Substitutions in a minibinder against a bacterial pyridoxamine 5'-phosphate oxidase N-terminal domain-containing protein

The target, pyridoxamine 5'-phosphate oxidase N-terminal domain-containing protein: MELVNKSKKGKLSSKEIDEFLALPIIARIATVKPDGAPHVAPVWQQWDGEAMWVIPRSQSSWYANLSREPRVCISCADDINPEHARVTIEGIAEVVSGPVPLIGQVKQIADEMAIRYMGPEGPSYGAKTAGRLRYLVKITPTKITSWRGEWHKRYIVTE

The starting 64-residue minibinder: MEKYKYKLEFYAEFKGKKELMLTTYAKDEKEVKRMVLAFSAFGEDAKDDKDYKGIKVSAKITEL

Co-folded model of the target and the binder:
């Protein structure tokens, strides 16, 4: 039996965070319900190096939550690759525009997201649903935490 | 041009009507998994929307 040391652990640099958040990994946004209870929803995100952008539908409960209580937390974690890289953003949500159809800046960001998450044909979904009203929300980080790391070598056994 | 190995067809079914929403392609199984997860986020958000109560999403995956 041979023990294999494949671990590289640690916080991500600013550049590594930018690179990680450019991957098509689903984010999960935590918001506060009217009674103070937590709510979590899976969402697409776009990171521009300084802020994270999301595009909720006007009738989504997580939009209603963040419009009332702008403190949010976003978890983005890679569960597929062995490093299990992850970034968590505590931030303040600001509604930049909406409710609007997919036009202008909202459309530009939505199309960029769609290409990243679904490939070159991704914007076809937005085109089919362009009349559905959406908000453009900017999340400005107040704290970013990050980590990457494989299994510790003591748990890796190969034969 | 890189070669695609999978075709993905994503559907939404609402009020008895099933509609093809997106046809896209993936190069490997890792991309298939990520795209399925990414589209399922729309399904979850749509179920939360009172205007789309009862909506369902699905995918058909074909190896090329």

All structures and outcomes here were predicted by computation, and none was tested experimentally.

1. For the binder carrying F39W+D45N, the predicted association was favored over the starting design. Both positions lay on the binder's helix. W39 covered target M118 and Y125 as the phenylalanine had. D45 had hydrogen-bonded to target S60 and W62, whereas N45 kept the W62 bond, rested against that ring and bonded to the backbone of target P42. An amide can donate a hydrogen bond to a backbone carbonyl, which may have helped, though neither substitution was tried alone. This candidate became the running best.

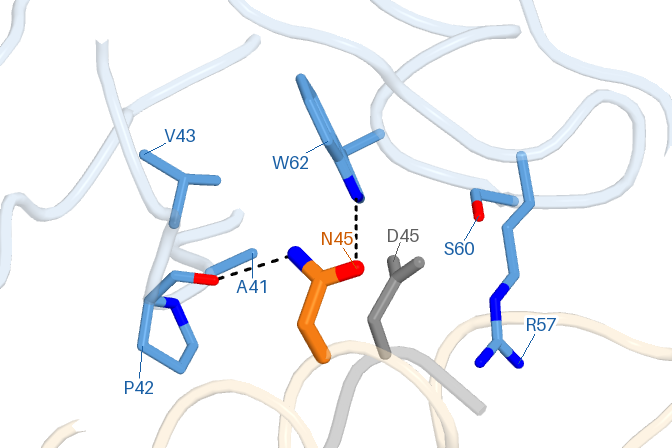
D45N, with the old side chain in gray, the new one in orange, and target residues including P42, S60 and W62 in blue. Here and below, any dashes link polar atoms that lie close in one sampled model; a bond that most other predictions lack is treated as absent in the text.

2. Computed binding for F10W+M21S was essentially unaltered. On the first strand, W10 met target M118 just as F10 had. On the second, M21 had lain against target Y125 and K128; serine kept the Y125 contact and reached K128 through a backbone hydrogen bond. The bonds from binder T24 to target M118 and binder N45 to target W62 disappeared, so gains and losses may have cancelled. Neither substitution was kept.

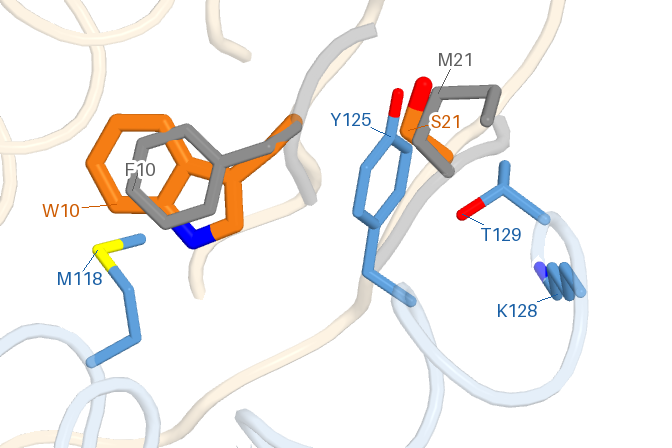
F10W+M21S beside target M118, Y125, K128 and T129.

3. The D48G+Y52S candidate was predicted to be detrimental. Helix residue D48 had hydrogen-bonded to the side chains of target H39 and S61 and the backbone of S61 and W62, while glycine held no lasting contact. In the binder's loop, S52 only grazed target R57 and R132, where Y52 had bonded to and leaned on R132. Stripping away these polar attachments probably explained the decline, and the running best stood.

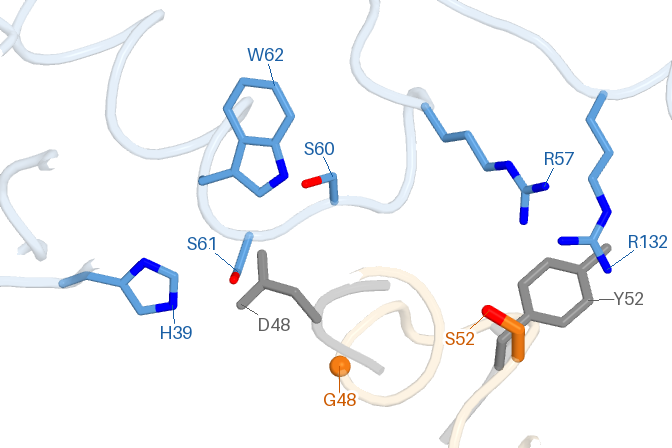
D48G+Y52S among target H39, R57, S61, W62 and R132.

4. With T24S+D48N+D49F, the modelled association was strongly disfavored relative to the running best. No reliable bound arrangement emerged, so only the old contacts offered clues. Strand residue T24 had bonded to the backbone of target M118, D48 had engaged target H39, S61 and W62, and loop residue D49 had formed a salt bridge with target R57. Removing neighboring carboxylates plausibly undermined that polar patch.

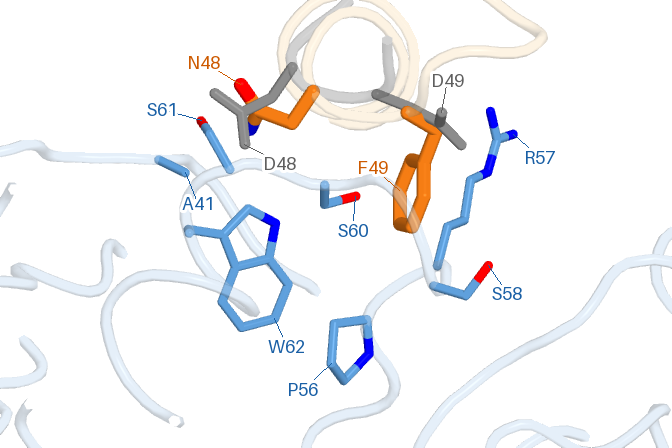
D48N+D49F laid onto the earlier design's pose, near target R57, S60, S61 and W62.

5. Much weaker binding was computed for L22Q+T24H+R34N. On the second strand, L22 had fitted against target M118, E121 and G122, but glutamine touched Y125 instead. H24 retained the bond to the target M118 backbone and added contact with E121. On the helix, N34 still met target P24 but lacked arginine's salt bridge to D78 and contact with I80. Losing both nonpolar packing and a charge pair was the likely cost.

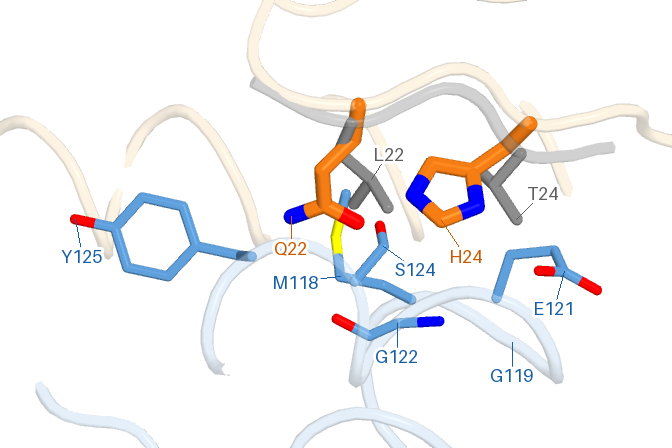
L22Q+T24H next to target M118, E121, G122 and Y125.

6. The predicted verdict on L20I+L22R+N45D was detrimental. Strand position 20 hardly engaged the target before or after. R22 bonded to the backbone of target G122 but gave up leucine's contacts with M118 and E121, and binder M21 and W39 both came away from target Y125. The restored D45 formed a salt bridge with target R57 and lost the bond to the P42 backbone. The new polar links apparently could not repay the disturbed packing.

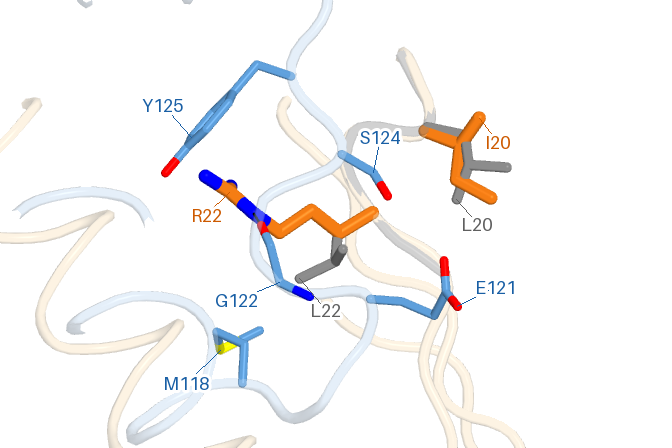
L20I+L22R with target M118, E121, G122 and Y125.

7. For the binder carrying F10L+E31Q+F42E, the predicted association was favored over the running best. L10 still touched target M118, and helix position 31 had no stable target contact in either form. Farther along the helix, E42 preserved phenylalanine's packing against target W44 and Y125 while adding a salt bridge to R57 and a hydrogen bond to Y125. Glutamate seemed to suit this mixed site, offering methylenes to the rings and a carboxylate to the polar groups, although its contribution was not isolated. Hydrogen bonds from binder N45 to target W62 and binder Y52 to target R132 were lost. All three substitutions were carried forward.

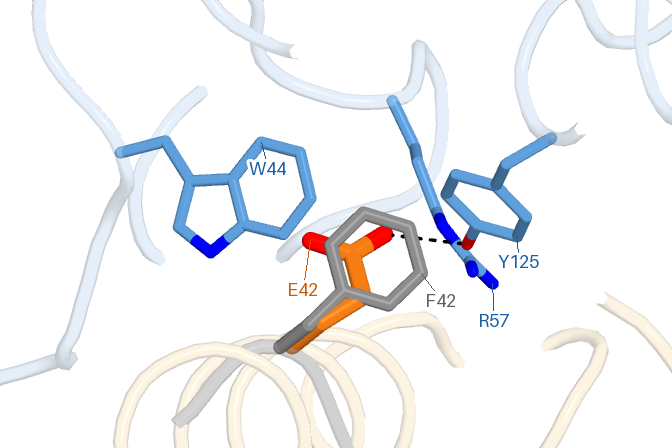
F42E among target W44, R57 and Y125.

8. Computed binding was weaker for E44L+D48N. On the helix, L44 lay against target P42 much as glutamate had. N48 kept its backbone-to-backbone bond with target S61 and its contact with W62, but lost aspartate's other hydrogen bonds to H39, S61 and W62. Since the two side chains are nearly the same size, this suggested a need for the carboxylate's pair of acceptor oxygens. The running best was retained.

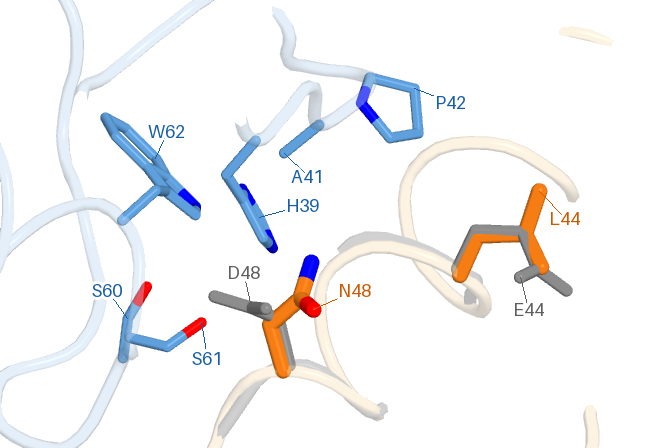
E44L+D48N beside target H39, P42, S61 and W62.

9. The E19K+T23Y+D49T candidate was judged detrimental in the prediction. Reversing the charge at strand position 19 removed a salt bridge with target K128, while Y23, like threonine, only brushed target E121. In the loop, T49 stayed against target R57 and Q59 but could not pair with the arginine's charge. Binder D48 also lost its bond to target H39. New backbone bonds to target K128 apparently did not make up for the missing salt bridges.

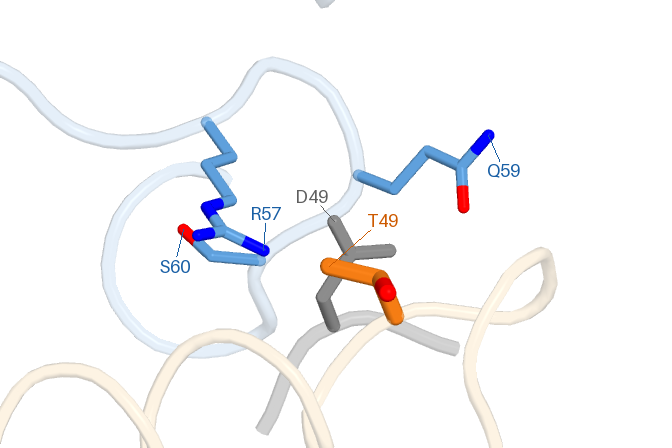
D49T near target R57, Q59 and S60.

10. With L22E+A41K+D49V, the expected association was heavily disfavored relative to the running best. The binder could not be placed with confidence. Previously, L22 had nestled against target M118, E121, G122 and Y125, the binder's helix residue A41 had faced target I26 and P42, and D49 had paired with target R57. Putting charges into two packed sites while deleting a salt bridge could have hurt in several ways.

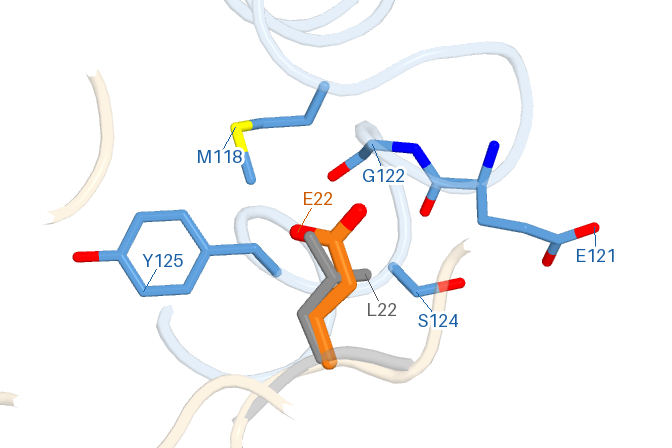
L22E superimposed on the earlier design's pose, with target M118, E121, G122 and Y125.

11. Far weaker binding was computed for W39Y+N45Y+D48Y, and the geometry of the complex was uncertain. Along the running best's helix, W39 had touched target Y125, N45 had bonded to the target P42 backbone, and D48 had held the patch around target S61. Tyrosines at 45 and 48 were perhaps too bulky for places occupied by short polar side chains.

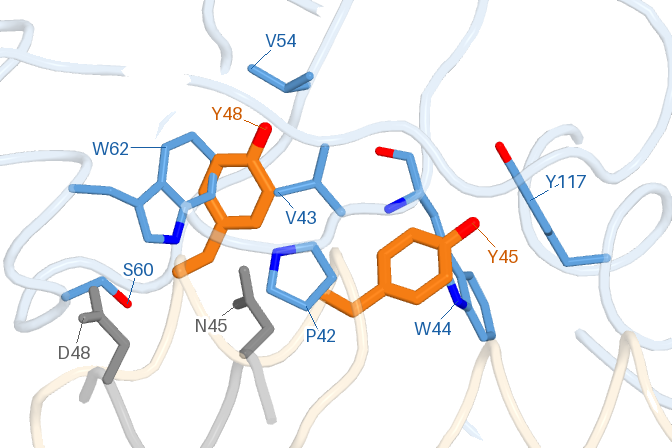
N45Y+D48Y laid onto the earlier design's pose, near target P42, W44, S60 and W62.

12. The modelled effect of L22I+A41V was detrimental. I22 reached the same target residues as leucine, and V41 added target V43 and W44 to alanine's I26 and P42. Elsewhere some contacts formed and others lapsed, including binder R34 against target P24 and binder N45 against target W62. The contacts did not clearly explain the result, though branched valine generally suits a helix less well than alanine.

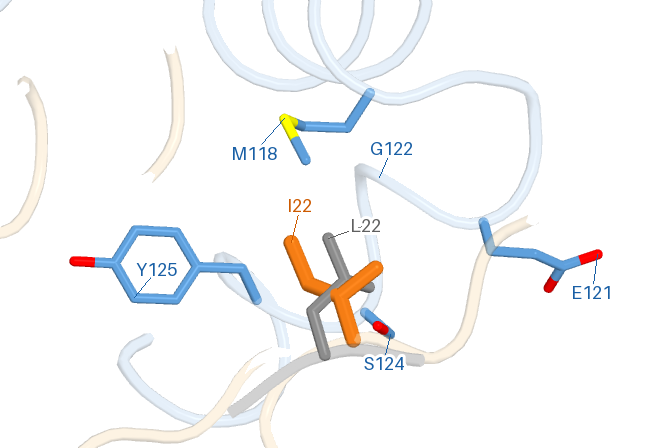
L22I beside target M118, E121, G122 and Y125.

13. For the binder carrying A38P+E42Q+K50Y, the predicted association was strongly disfavored relative to the running best. No trustworthy placement was found. A38 had sat against target W44 and Y117, its backbone bonded to W44, and loop residue K50 had shared a backbone bond with target Q59. Proline may have distorted the helix, and neutral Q42 could not have reproduced the salt bridge to target R57.

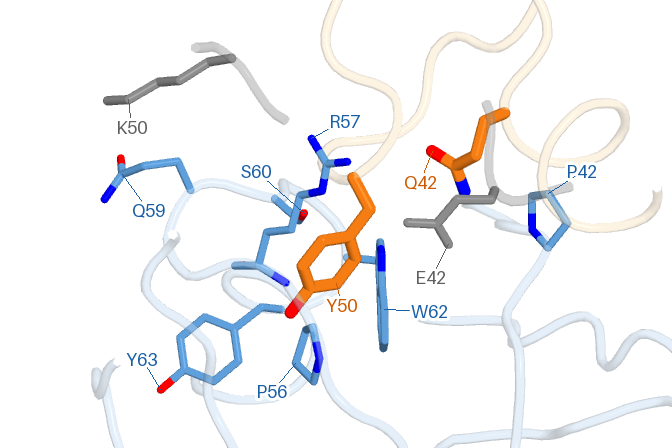
E42Q+K50Y overlaid on the earlier design's pose, with target R57, Q59, S60 and W62.

14. Computed binding weakened with M35Q+A38Q. Both helix positions stayed engaged: Q35 kept methionine's contact with target M118 and bonded to the Y117 backbone, while Q38 touched target I26 and Y117 and hydrogen-bonded to W44. However, alanine's backbone bond and packing with target W44 were gone, and binder L10 left target M118. A longer side chain at 38 may have prevented the helix from seating closely.

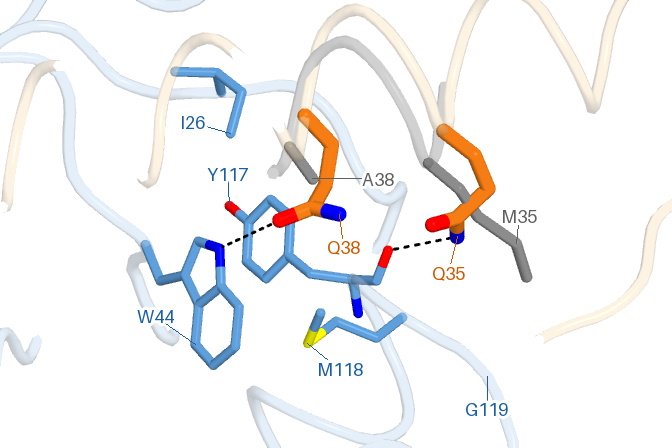
M35Q+A38Q among target I26, W44, Y117 and M118.

15. The R34Q+A38M+D48H candidate was predicted to be severely detrimental. Q34 bonded to the target P24 backbone but lost the D78 salt bridge. M38 spread over target I26, W44, Y117 and M118 without alanine's backbone bond, while binder L10 and M35 lost touch with target M118. H48 kept bonds to target H39 and the S61 backbone but no longer engaged W62. The extra hydrophobic contact seemed a poor trade for those specific interactions.

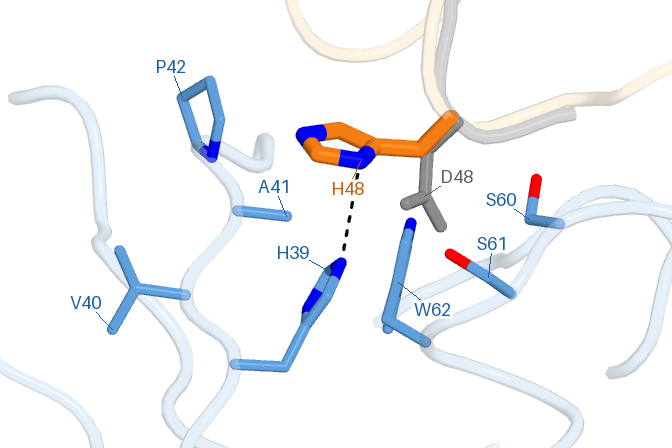
D48H next to target H39, A41, S61 and W62.

16. With K3N+K30E+D51N, the modelled association was on par with the running best. Loop position 3 made no persistent target contact either way. On the helix, E30 gave up lysine's contact with target I80 and hydrogen bond to N81, and loop residue N51 only skimmed target Q59, where aspartate had rested. These contacts therefore looked dispensable, but the candidate was not adopted.

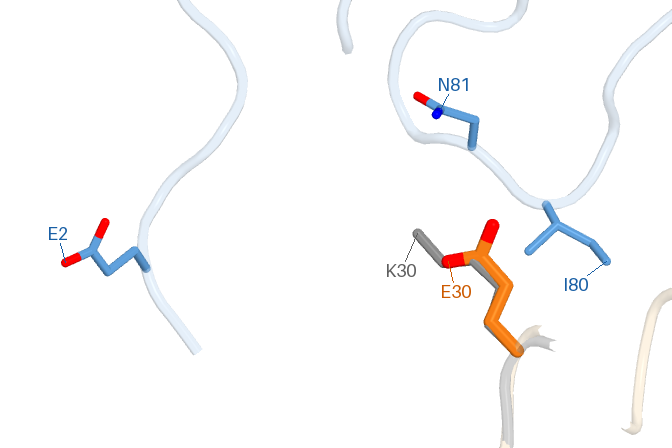
K30E near target E2, I80 and N81.

17. Much weaker binding was computed for R34L+D49E+K50M. L34 preserved the contacts with target P24 and I80 but could not pair with D78. In the loop, E49 kept the salt bridge to target R57 and added one to R132, while M50 lost lysine's backbone bond with target Q59. The added charge pairing apparently did not offset the losses at target D78 and Q59.

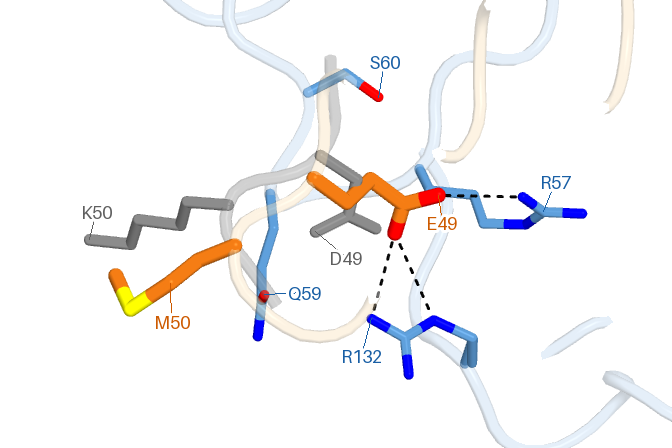
D49E+K50M beside target R57, Q59, S60 and R132.

The best design overall was candidate 7, which carried F10L+E31Q+F39W+F42E+D45N. It was predicted to bind far better than the starting design, with a confidently modelled interface.

Its sequence: MEKYKYKLELYAEFKGKKELMLTTYAKDEKQVKRMVLAWSAEGENAKDDKDYKGIKVSAKITEL

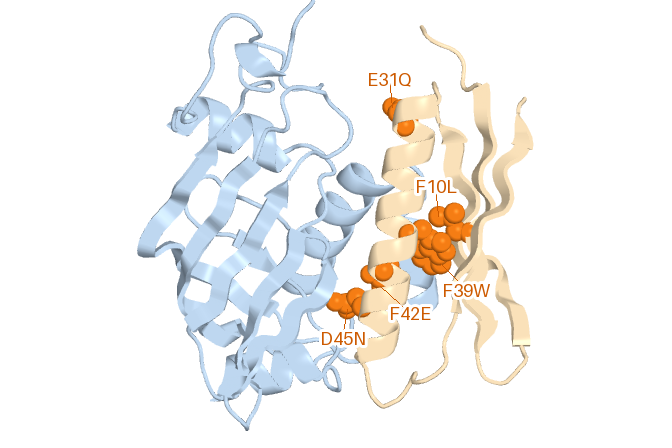
The whole final complex, with the target in pale blue, the binder in pale orange and the side chains that differ from the start as orange spheres.

The predictions favored a binder with a closely seated helix, supported by nonpolar packing and flanked by charge pairs. On the helix, they favored alanine at 38 and 41, facing target I26, P42, W44 and Y117. Around target M118 and Y125, they favored hydrophobic side chains, supplied by binder L10, M21, L22, M35 and W39. Leucine was the preferred residue at 22, whereas position 10 appeared tolerant of different sizes.

The favored polar groups were a glutamate at 42 for target R57 and Y125, an asparagine at 45 for the target P42 backbone, and an aspartate at 48 for target H39, S61 and W62. Binder E19, R34 and D49 complemented target K128, D78 and R57, respectively.

Because substitutions always came in groups, these preferences remained inferences. The predictions went against candidates that enlarged binder A38 or A41, put polar or charged residues at 22, replaced D48, or removed the flanking salt bridges, even when new contacts formed elsewhere.